# Refining a Three-Helix Minibinder Against a DUF3562 Domain

The target is a DUF3562 domain-containing protein from Actinoplanes; DUF marks a domain of unknown function. The binding effects described here come from structure-based prediction, as do the structures themselves; none has been measured.

Target sequence: MRDPPVTGDAGGMSDDGKAAVSAKEAQALDHVARSVRDRYPGVPTEAIAERVRSAHQRYADARVRDFVPLLVERELMAELRASGRPS

The site combines helix and loop. Target residues Phe67, Leu70 and Leu71 offer a nonpolar surface. Around it lie the positively charged Arg58, Arg63 and Arg74, the negatively charged Asp66 and Glu73, and Tyr59, Ala62 and Val64.

The binder is a 93-residue minibinder, and this is its starting sequence: SREEKYQEMKELLQSFEEAKYDFYSALGDDEGSVDKSILYSYATKLKKKAKKLLEFFVEWIREDGDSSPQDEEIIELLKEDYEEIDDFIDALQ

Its first helix places Tyr6, Met9 and Leu13 near the target's Asp66, with Met9 and Leu13 also reaching Phe67. The second helix adds Leu53 and Phe57 against Phe67. The third carries Ile74 and Leu77 onto the nonpolar surface, while acidic Asp71, Glu73 and Glu80 face target arginines. In the loop between helices two and three, the binder's own Asp66 pairs with the target's Arg63. This design is the first "current lead"; each variant below is compared with the lead of its moment.

## Lys10→His + Glu18→Lys

Both swaps are on the binder's first helix. Lys10 only grazes the target's Asp66, and Glu18 has no steady contact.

The Lys10→His + Glu18→Lys variant of the binder is predicted to lose affinity, so the lead stays. His10 does gain a hydrogen bond to the target's Asp66, but the pose shifts: Tyr6 loses its hydrogen bond and packing there, and Met9 leaves Asp66 too. Both now pack on Val64. The new bond probably doesn't repay those losses, though the pair can't be separated.

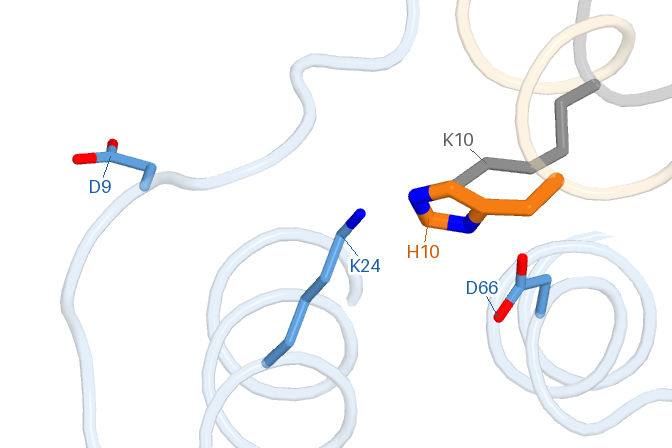
Close-up of Lys10→His beside target residues Asp9, Lys24 and Asp66, with the old side chain in gray, the new one in orange and the target's residues in blue. Throughout, dashed lines are the polar contacts of just the one model drawn; the description keeps to bonds found in a majority of the models.

## Asp64→Ala + Ile74→Val

Asp64, near the end of helix two, touches nothing on the target. Ile74, on helix three, packs against the target's Phe67 and Leu71.

In this variant, the binder's hold on the target is predicted to be stronger, and both swaps carry forward. Val74 keeps the same two partners, so a slightly smaller nonpolar side chain evidently still suits them. Met9 moves from the target's Asp66 to Val64, and the binder's Asp66 loses a backbone hydrogen bond to Arg63. These contacts don't explain the gain, nor show which swap matters.

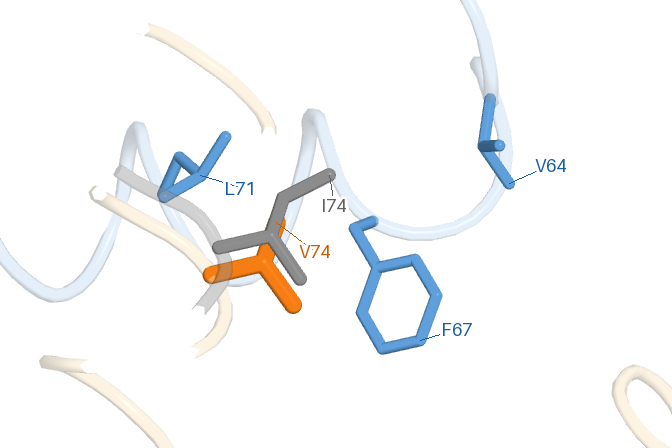
Close-up of Ile74→Val beside target residues Val64, Phe67 and Leu71.

## Ile75→Ala

Ile75 sits next to Val74 on helix three but has no steady contact with the target. The swap trims it to a much smaller side chain.

Ile75→Ala is predicted to weaken binding severely, and the lead is unchanged. Ala75 makes no target contact either, so the interface offers no explanation. One possibility is that Ile75 supports the binder's own packing.

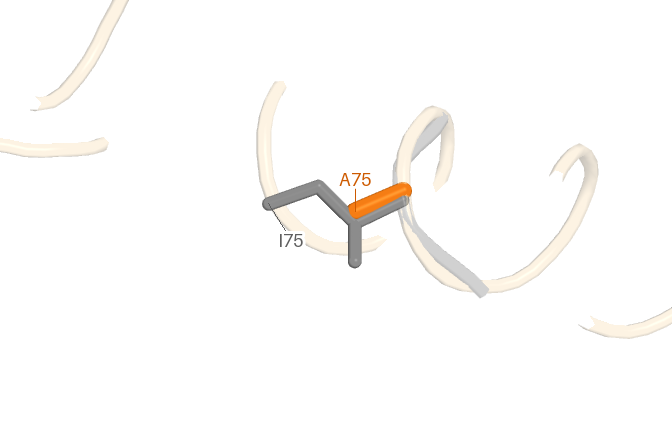
Close-up of Ile75→Ala, with the old binder laid onto the new pose and no target residue close enough to be drawn.

## Tyr6→Phe + Leu53→Phe

Tyr6, on helix one, hydrogen-bonds to the target's Asp66. Leu53, on helix two, packs on Phe67. One swap removes a hydroxyl; the other introduces a bulkier aromatic ring.

The modeled complex suggests that Tyr6→Phe + Leu53→Phe, versus the current lead, greatly loosens binding to the target. The lead stands. No reliable placement emerges, so new contacts can't be read. Phe6 cannot make the side-chain hydrogen bond that Tyr6 makes, which may contribute, but Phe53 could equally be at fault.

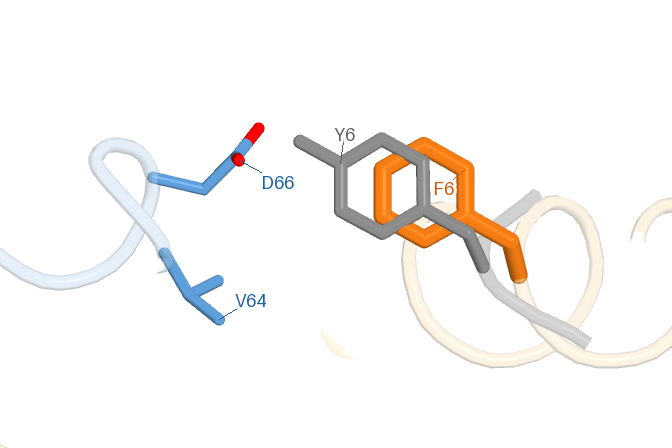
Close-up of Tyr6→Phe, with the variant laid onto the earlier design's pose, beside target residues Val64 and Asp66.

## Leu13→Met + Leu78→Phe

Leu13, on helix one, packs on the target's Asp66 and Phe67. Leu78, on helix three, just brushes Phe67. Both replacements are nonpolar but differ in shape.

The Leu13→Met + Leu78→Phe change is expected to hurt binding badly, and neither swap is kept. The model can't settle on a trustworthy pose. Since the nonpolar character is preserved, size and shape are the likelier problem, at one position or both.

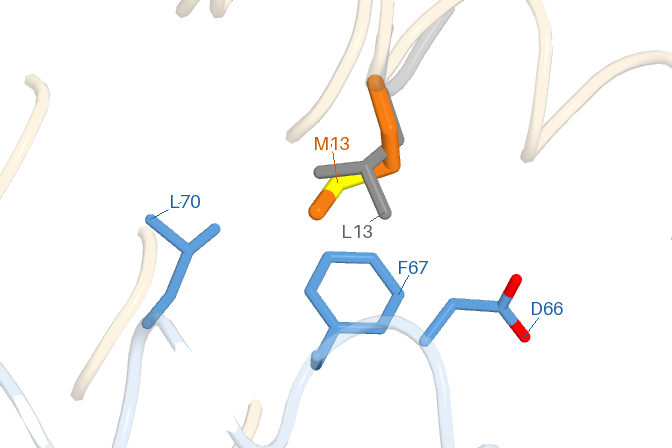
Close-up of Leu13→Met, with the variant laid onto the earlier design's pose, beside target residues Asp66, Phe67 and Leu70.

## Phe57→Trp

Phe57, on helix two, packs on the target's Phe67. Tryptophan keeps the aromatic character and adds size.

The Phe57→Trp variant of the binder is predicted to gain affinity and becomes the current lead. Trp57 still packs on Phe67 and now covers Val64 as well, while Met9 regains contact with the target's Asp66. As the only swap, it can be credited with the gain; the larger nonpolar surface is a plausible reason.

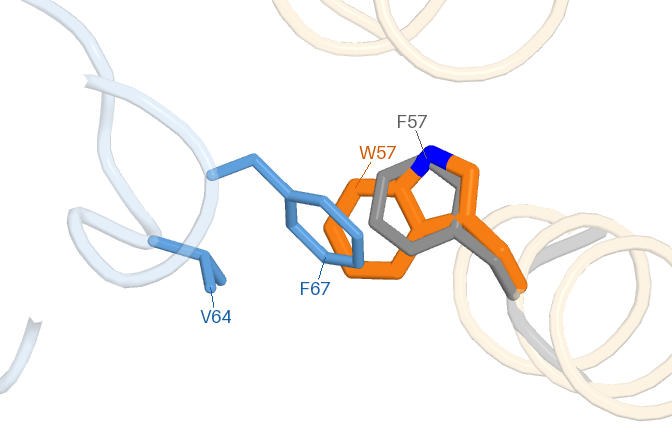
Close-up of Phe57→Trp, with the old binder laid onto the new pose, beside target residues Val64 and Phe67.

## Trp60→Tyr + Asp66→Asn

Trp60, on helix two, packs on the target's Val64. The binder's loop residue Asp66 forms a salt bridge with Arg63.

In this variant, the binder's hold on the target is predicted to be about unchanged, and the lead stays as it is. Tyr60 only skims Val64. Asn66 gives up the salt bridge but hydrogen-bonds to Arg63 through both its side chain and its backbone. Those bonds may offset the lost charge pairing.

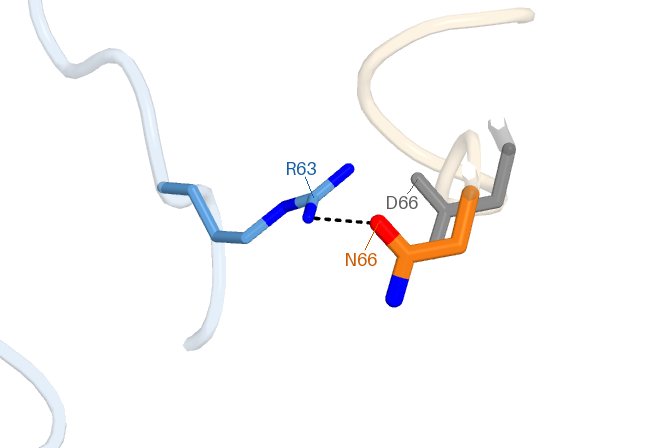
Close-up of Asp66→Asn beside target residue Arg63.

## Val74→Leu + Glu76→Gln

Val74 packs on the target's Phe67 and Leu71. Glu76, also on helix three, lies at the fringe of Arg74. The swaps enlarge one side chain and neutralize the other.

Val74→Leu + Glu76→Gln is predicted to weaken binding drastically, so the lead holds. The pose is too uncertain to yield contacts. Leu74 may be too bulky for its place, but the lost charge at position 76 can't be excluded.

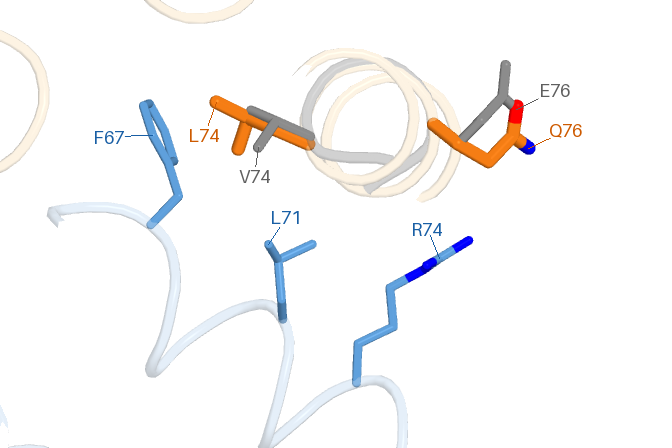
Close-up of Val74→Leu + Glu76→Gln, with the variant laid onto the earlier design's pose, beside target residues Phe67, Leu71 and Arg74.

## Lys10→Asp + Glu17→Arg

These helix-one swaps reverse two charges. Lys10 sits at the margin of the target's Asp66, and Glu17 at that of Leu70.

The modeled complex suggests that Lys10→Asp + Glu17→Arg, versus the current lead, loosens binding to the target. Neither is adopted. Asp10 gains a salt bridge with the target's Lys24, and Arg17 packs on Ala28, yet Tyr6 no longer packs on Asp66. A negative charge at position 10 may be unwelcome near that acidic residue.

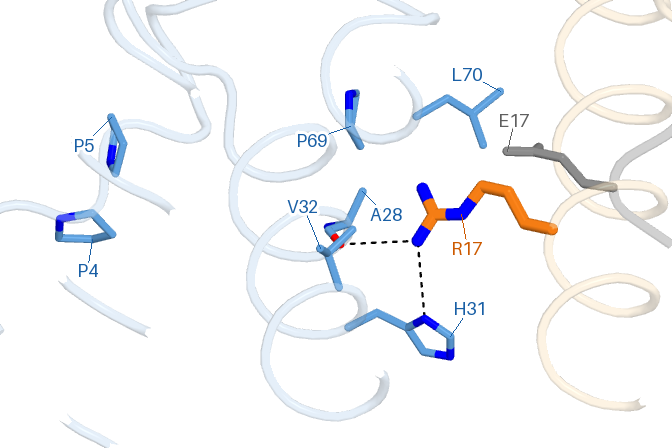
Close-up of Glu17→Arg beside target residues Pro4, Pro5, Ala28, His31, Val32, Pro69 and Leu70.

## Tyr21→Val + Glu80→Gln

Tyr21, on helix one, has no steady target contact. Glu80, on helix three, forms a salt bridge with the target's Arg74.

The Tyr21→Val + Glu80→Gln change is expected to hurt binding, and the lead remains. Val21 touches nothing on the target, while Gln80 keeps only a hydrogen bond to Arg74. Losing the charge pairing is a reasonable suspect, though Tyr21 may matter within the binder.

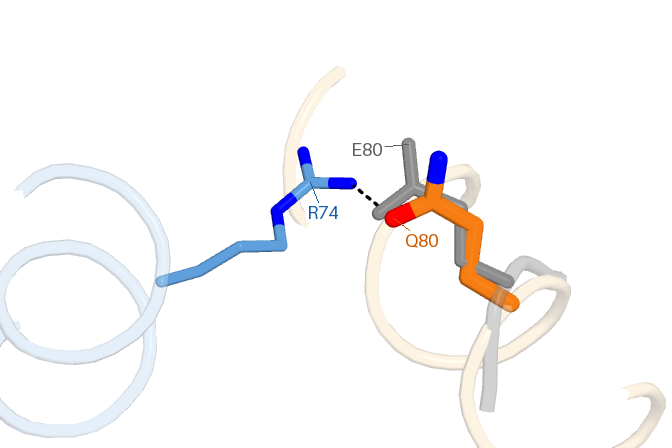
Close-up of Glu80→Gln beside target residue Arg74.

## Gln14→Met

Gln14, on helix one, has no steady contact with the target. The swap exchanges a polar side chain for a nonpolar one.

The Gln14→Met variant of the binder is predicted to keep roughly the same affinity, and the lead isn't replaced. Met14 finds no steady partner either, which fits the flat result.

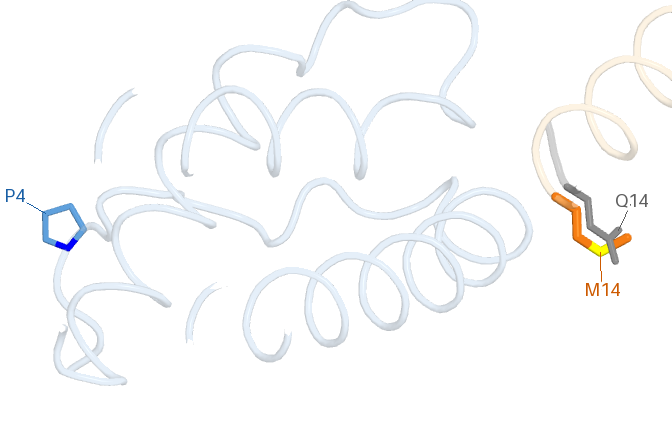
Close-up of Gln14→Met beside target residue Pro4.

## Phe16→Tyr + Glu73→Asn

Phe16, on helix one, packs on the target's Leu70. The binder's Glu73, on helix three, hydrogen-bonds to and packs on Tyr59 and forms a salt bridge with Arg74.

In this variant, the binder's hold on the target is predicted to be weaker, and the lead stays. Tyr16 still packs on Leu70. Asn73 keeps the hydrogen bond to Tyr59 but loses the packing and the salt bridge. Asparagine is shorter and uncharged, a likely though unisolated cause.

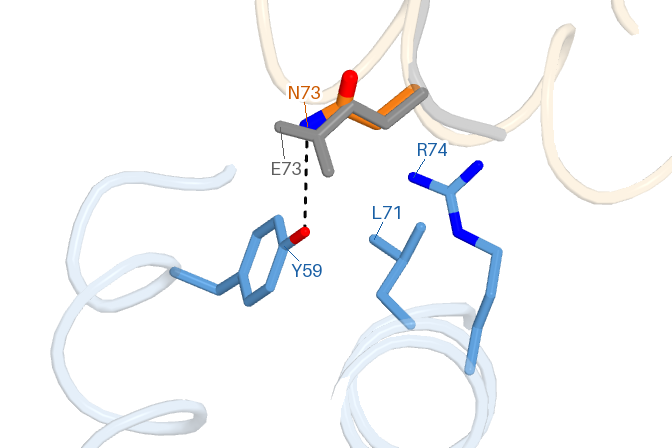
Close-up of Glu73→Asn beside target residues Tyr59, Leu71 and Arg74.

## Glu17→Ile + Asp66→Trp

Glu17 grazes the target's Leu70, and the binder's Asp66 holds Arg63 by a salt bridge. Both swaps replace an acid with a nonpolar side chain.

Glu17→Ile + Asp66→Trp is predicted to weaken binding profoundly, and the lead is retained. Ile17 packs on Leu70 and Trp66 on Arg63, so contact persists at both places. What disappears is the charge pairing with Arg63, a probable contributor.

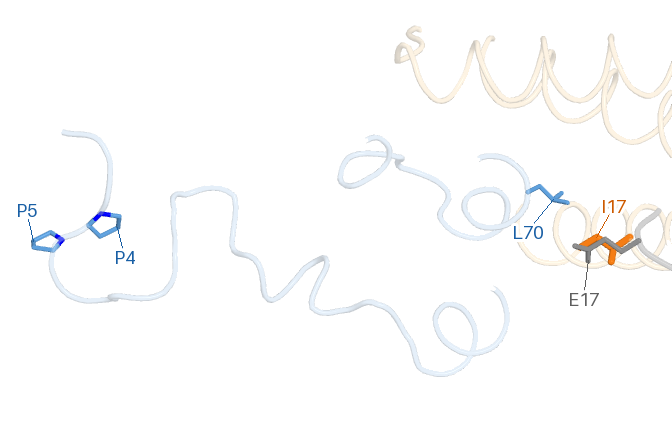
Close-up of Glu17→Ile beside target residues Pro4, Pro5 and Leu70.

## Asp71→Glu + Leu77→Lys

Both residues are on helix three. Asp71 forms a salt bridge with the target's Arg63, and Leu77 packs on Leu70, Leu71 and Arg74. One swap lengthens an acid; the other puts a positive charge on a nonpolar contact.

The modeled complex suggests that Asp71→Glu + Leu77→Lys, versus the current lead, loosens binding to the target by a wide margin. It goes no further. The pose is unreliable, so no contacts can be compared. Lysine suits neither the leucines nor the nearby arginine, but the Asp71 swap may share the blame.

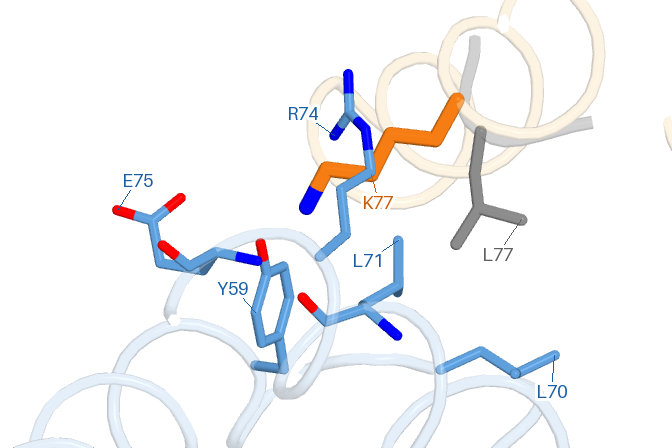
Close-up of Leu77→Lys, with the variant laid onto the earlier design's pose, beside target residues Tyr59, Leu70, Leu71, Arg74 and Glu75.

## Glu17→Leu + Glu73→Phe

Glu17 again starts at the edge of the target's Leu70. The binder's Glu73 contacts Tyr59 and forms its salt bridge with Arg74.

The Glu17→Leu + Glu73→Phe change is expected to hurt binding severely, leaving the lead in place. Leu17 packs on Leu70 and Phe73 on Tyr59, but the hydrogen bond and salt bridge from position 73 vanish. The pose shifts too: Tyr6 and Trp60 lose their packing on Asp66 and Val64, while Tyr21 reaches His31 and Glu76 pairs with Arg74. Nonpolar contact probably can't replace the lost polar ones.

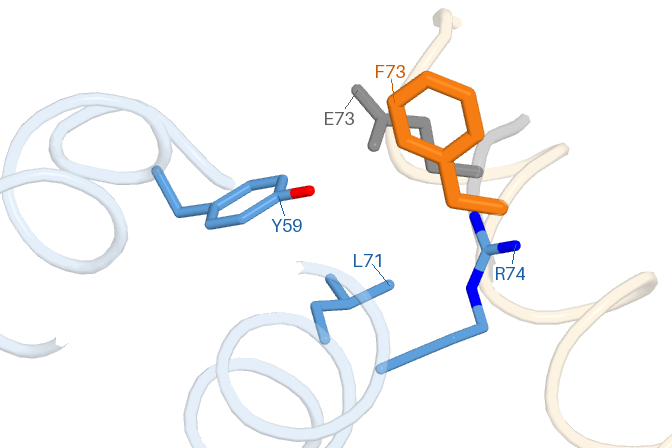
Close-up of Glu73→Phe beside target residues Tyr59, Leu71 and Arg74.

## Asp81→His + Ile85→Lys

Asp81 and Ile85 lie toward the far end of helix three, neither in steady contact with the target.

The Asp81→His + Ile85→Lys variant of the binder is predicted to gain affinity, and both swaps join the lead. Neither new side chain touches the target. The one recorded gain is elsewhere: the binder's Lys20 now packs on Leu70. That doesn't clearly explain the improvement, and the two swaps remain unseparated.

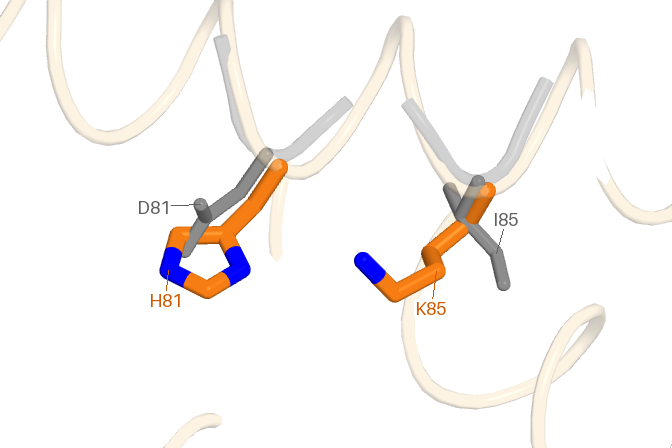
Close-up of Asp81→His + Ile85→Lys, with no target residue close enough to be drawn.

## The Best Design

The last lead is the overall best, predicted to bind far more strongly than the start. It combines Phe57→Trp, Asp64→Ala, Ile74→Val, Asp81→His and Ile85→Lys.

Final binder sequence: SREEKYQEMKELLQSFEEAKYDFYSALGDDEGSVDKSILYSYATKLKKKAKKLLEFWVEWIREAGDSSPQDEEVIELLKEHYEEKDDFIDALQ

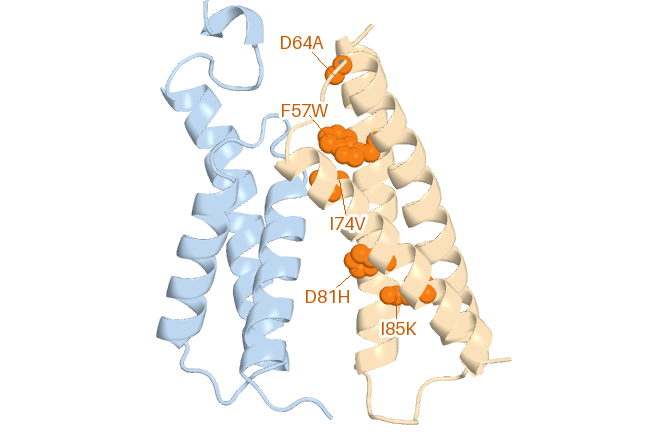
The whole final complex, with the target in pale blue, the binder in pale orange and the side chains that differ from the start as orange spheres.

## What This Target Wants from a Binder

The predictions favor a nonpolar center framed by acids. Around the target's Phe67, Leu70 and Leu71, the best design uses Leu13, Phe16, Leu53, Trp57, Val74 and Leu77. Position 57 gives the clearest lesson: a large aromatic, tryptophan over phenylalanine, extends cover to Val64. Position 74 accepts isoleucine or valine; leucine appears only in a failing pair, so its fault is likely but unproven.

Facing Arg63 and Arg74, the predictions favor acids at binder positions 66, 71, 73 and 80. Asparagine at 66 is tolerated alongside Trp60→Tyr, whereas tryptophan there belongs to a much weaker pair. At 73, both asparagine and phenylalanine come in weaker pairs, which supports keeping glutamate. Tyr6, able to hydrogen-bond to the target's Asp66, also looks worth keeping.

Avoid judging a swap by its new contacts alone: arginine, isoleucine and leucine at position 17 all gain packing, yet each belongs to a weaker pair. Avoid, too, treating residues off the interface as free to change. Ile75→Ala alone is predicted to be very costly, while Gln14→Met is nearly neutral.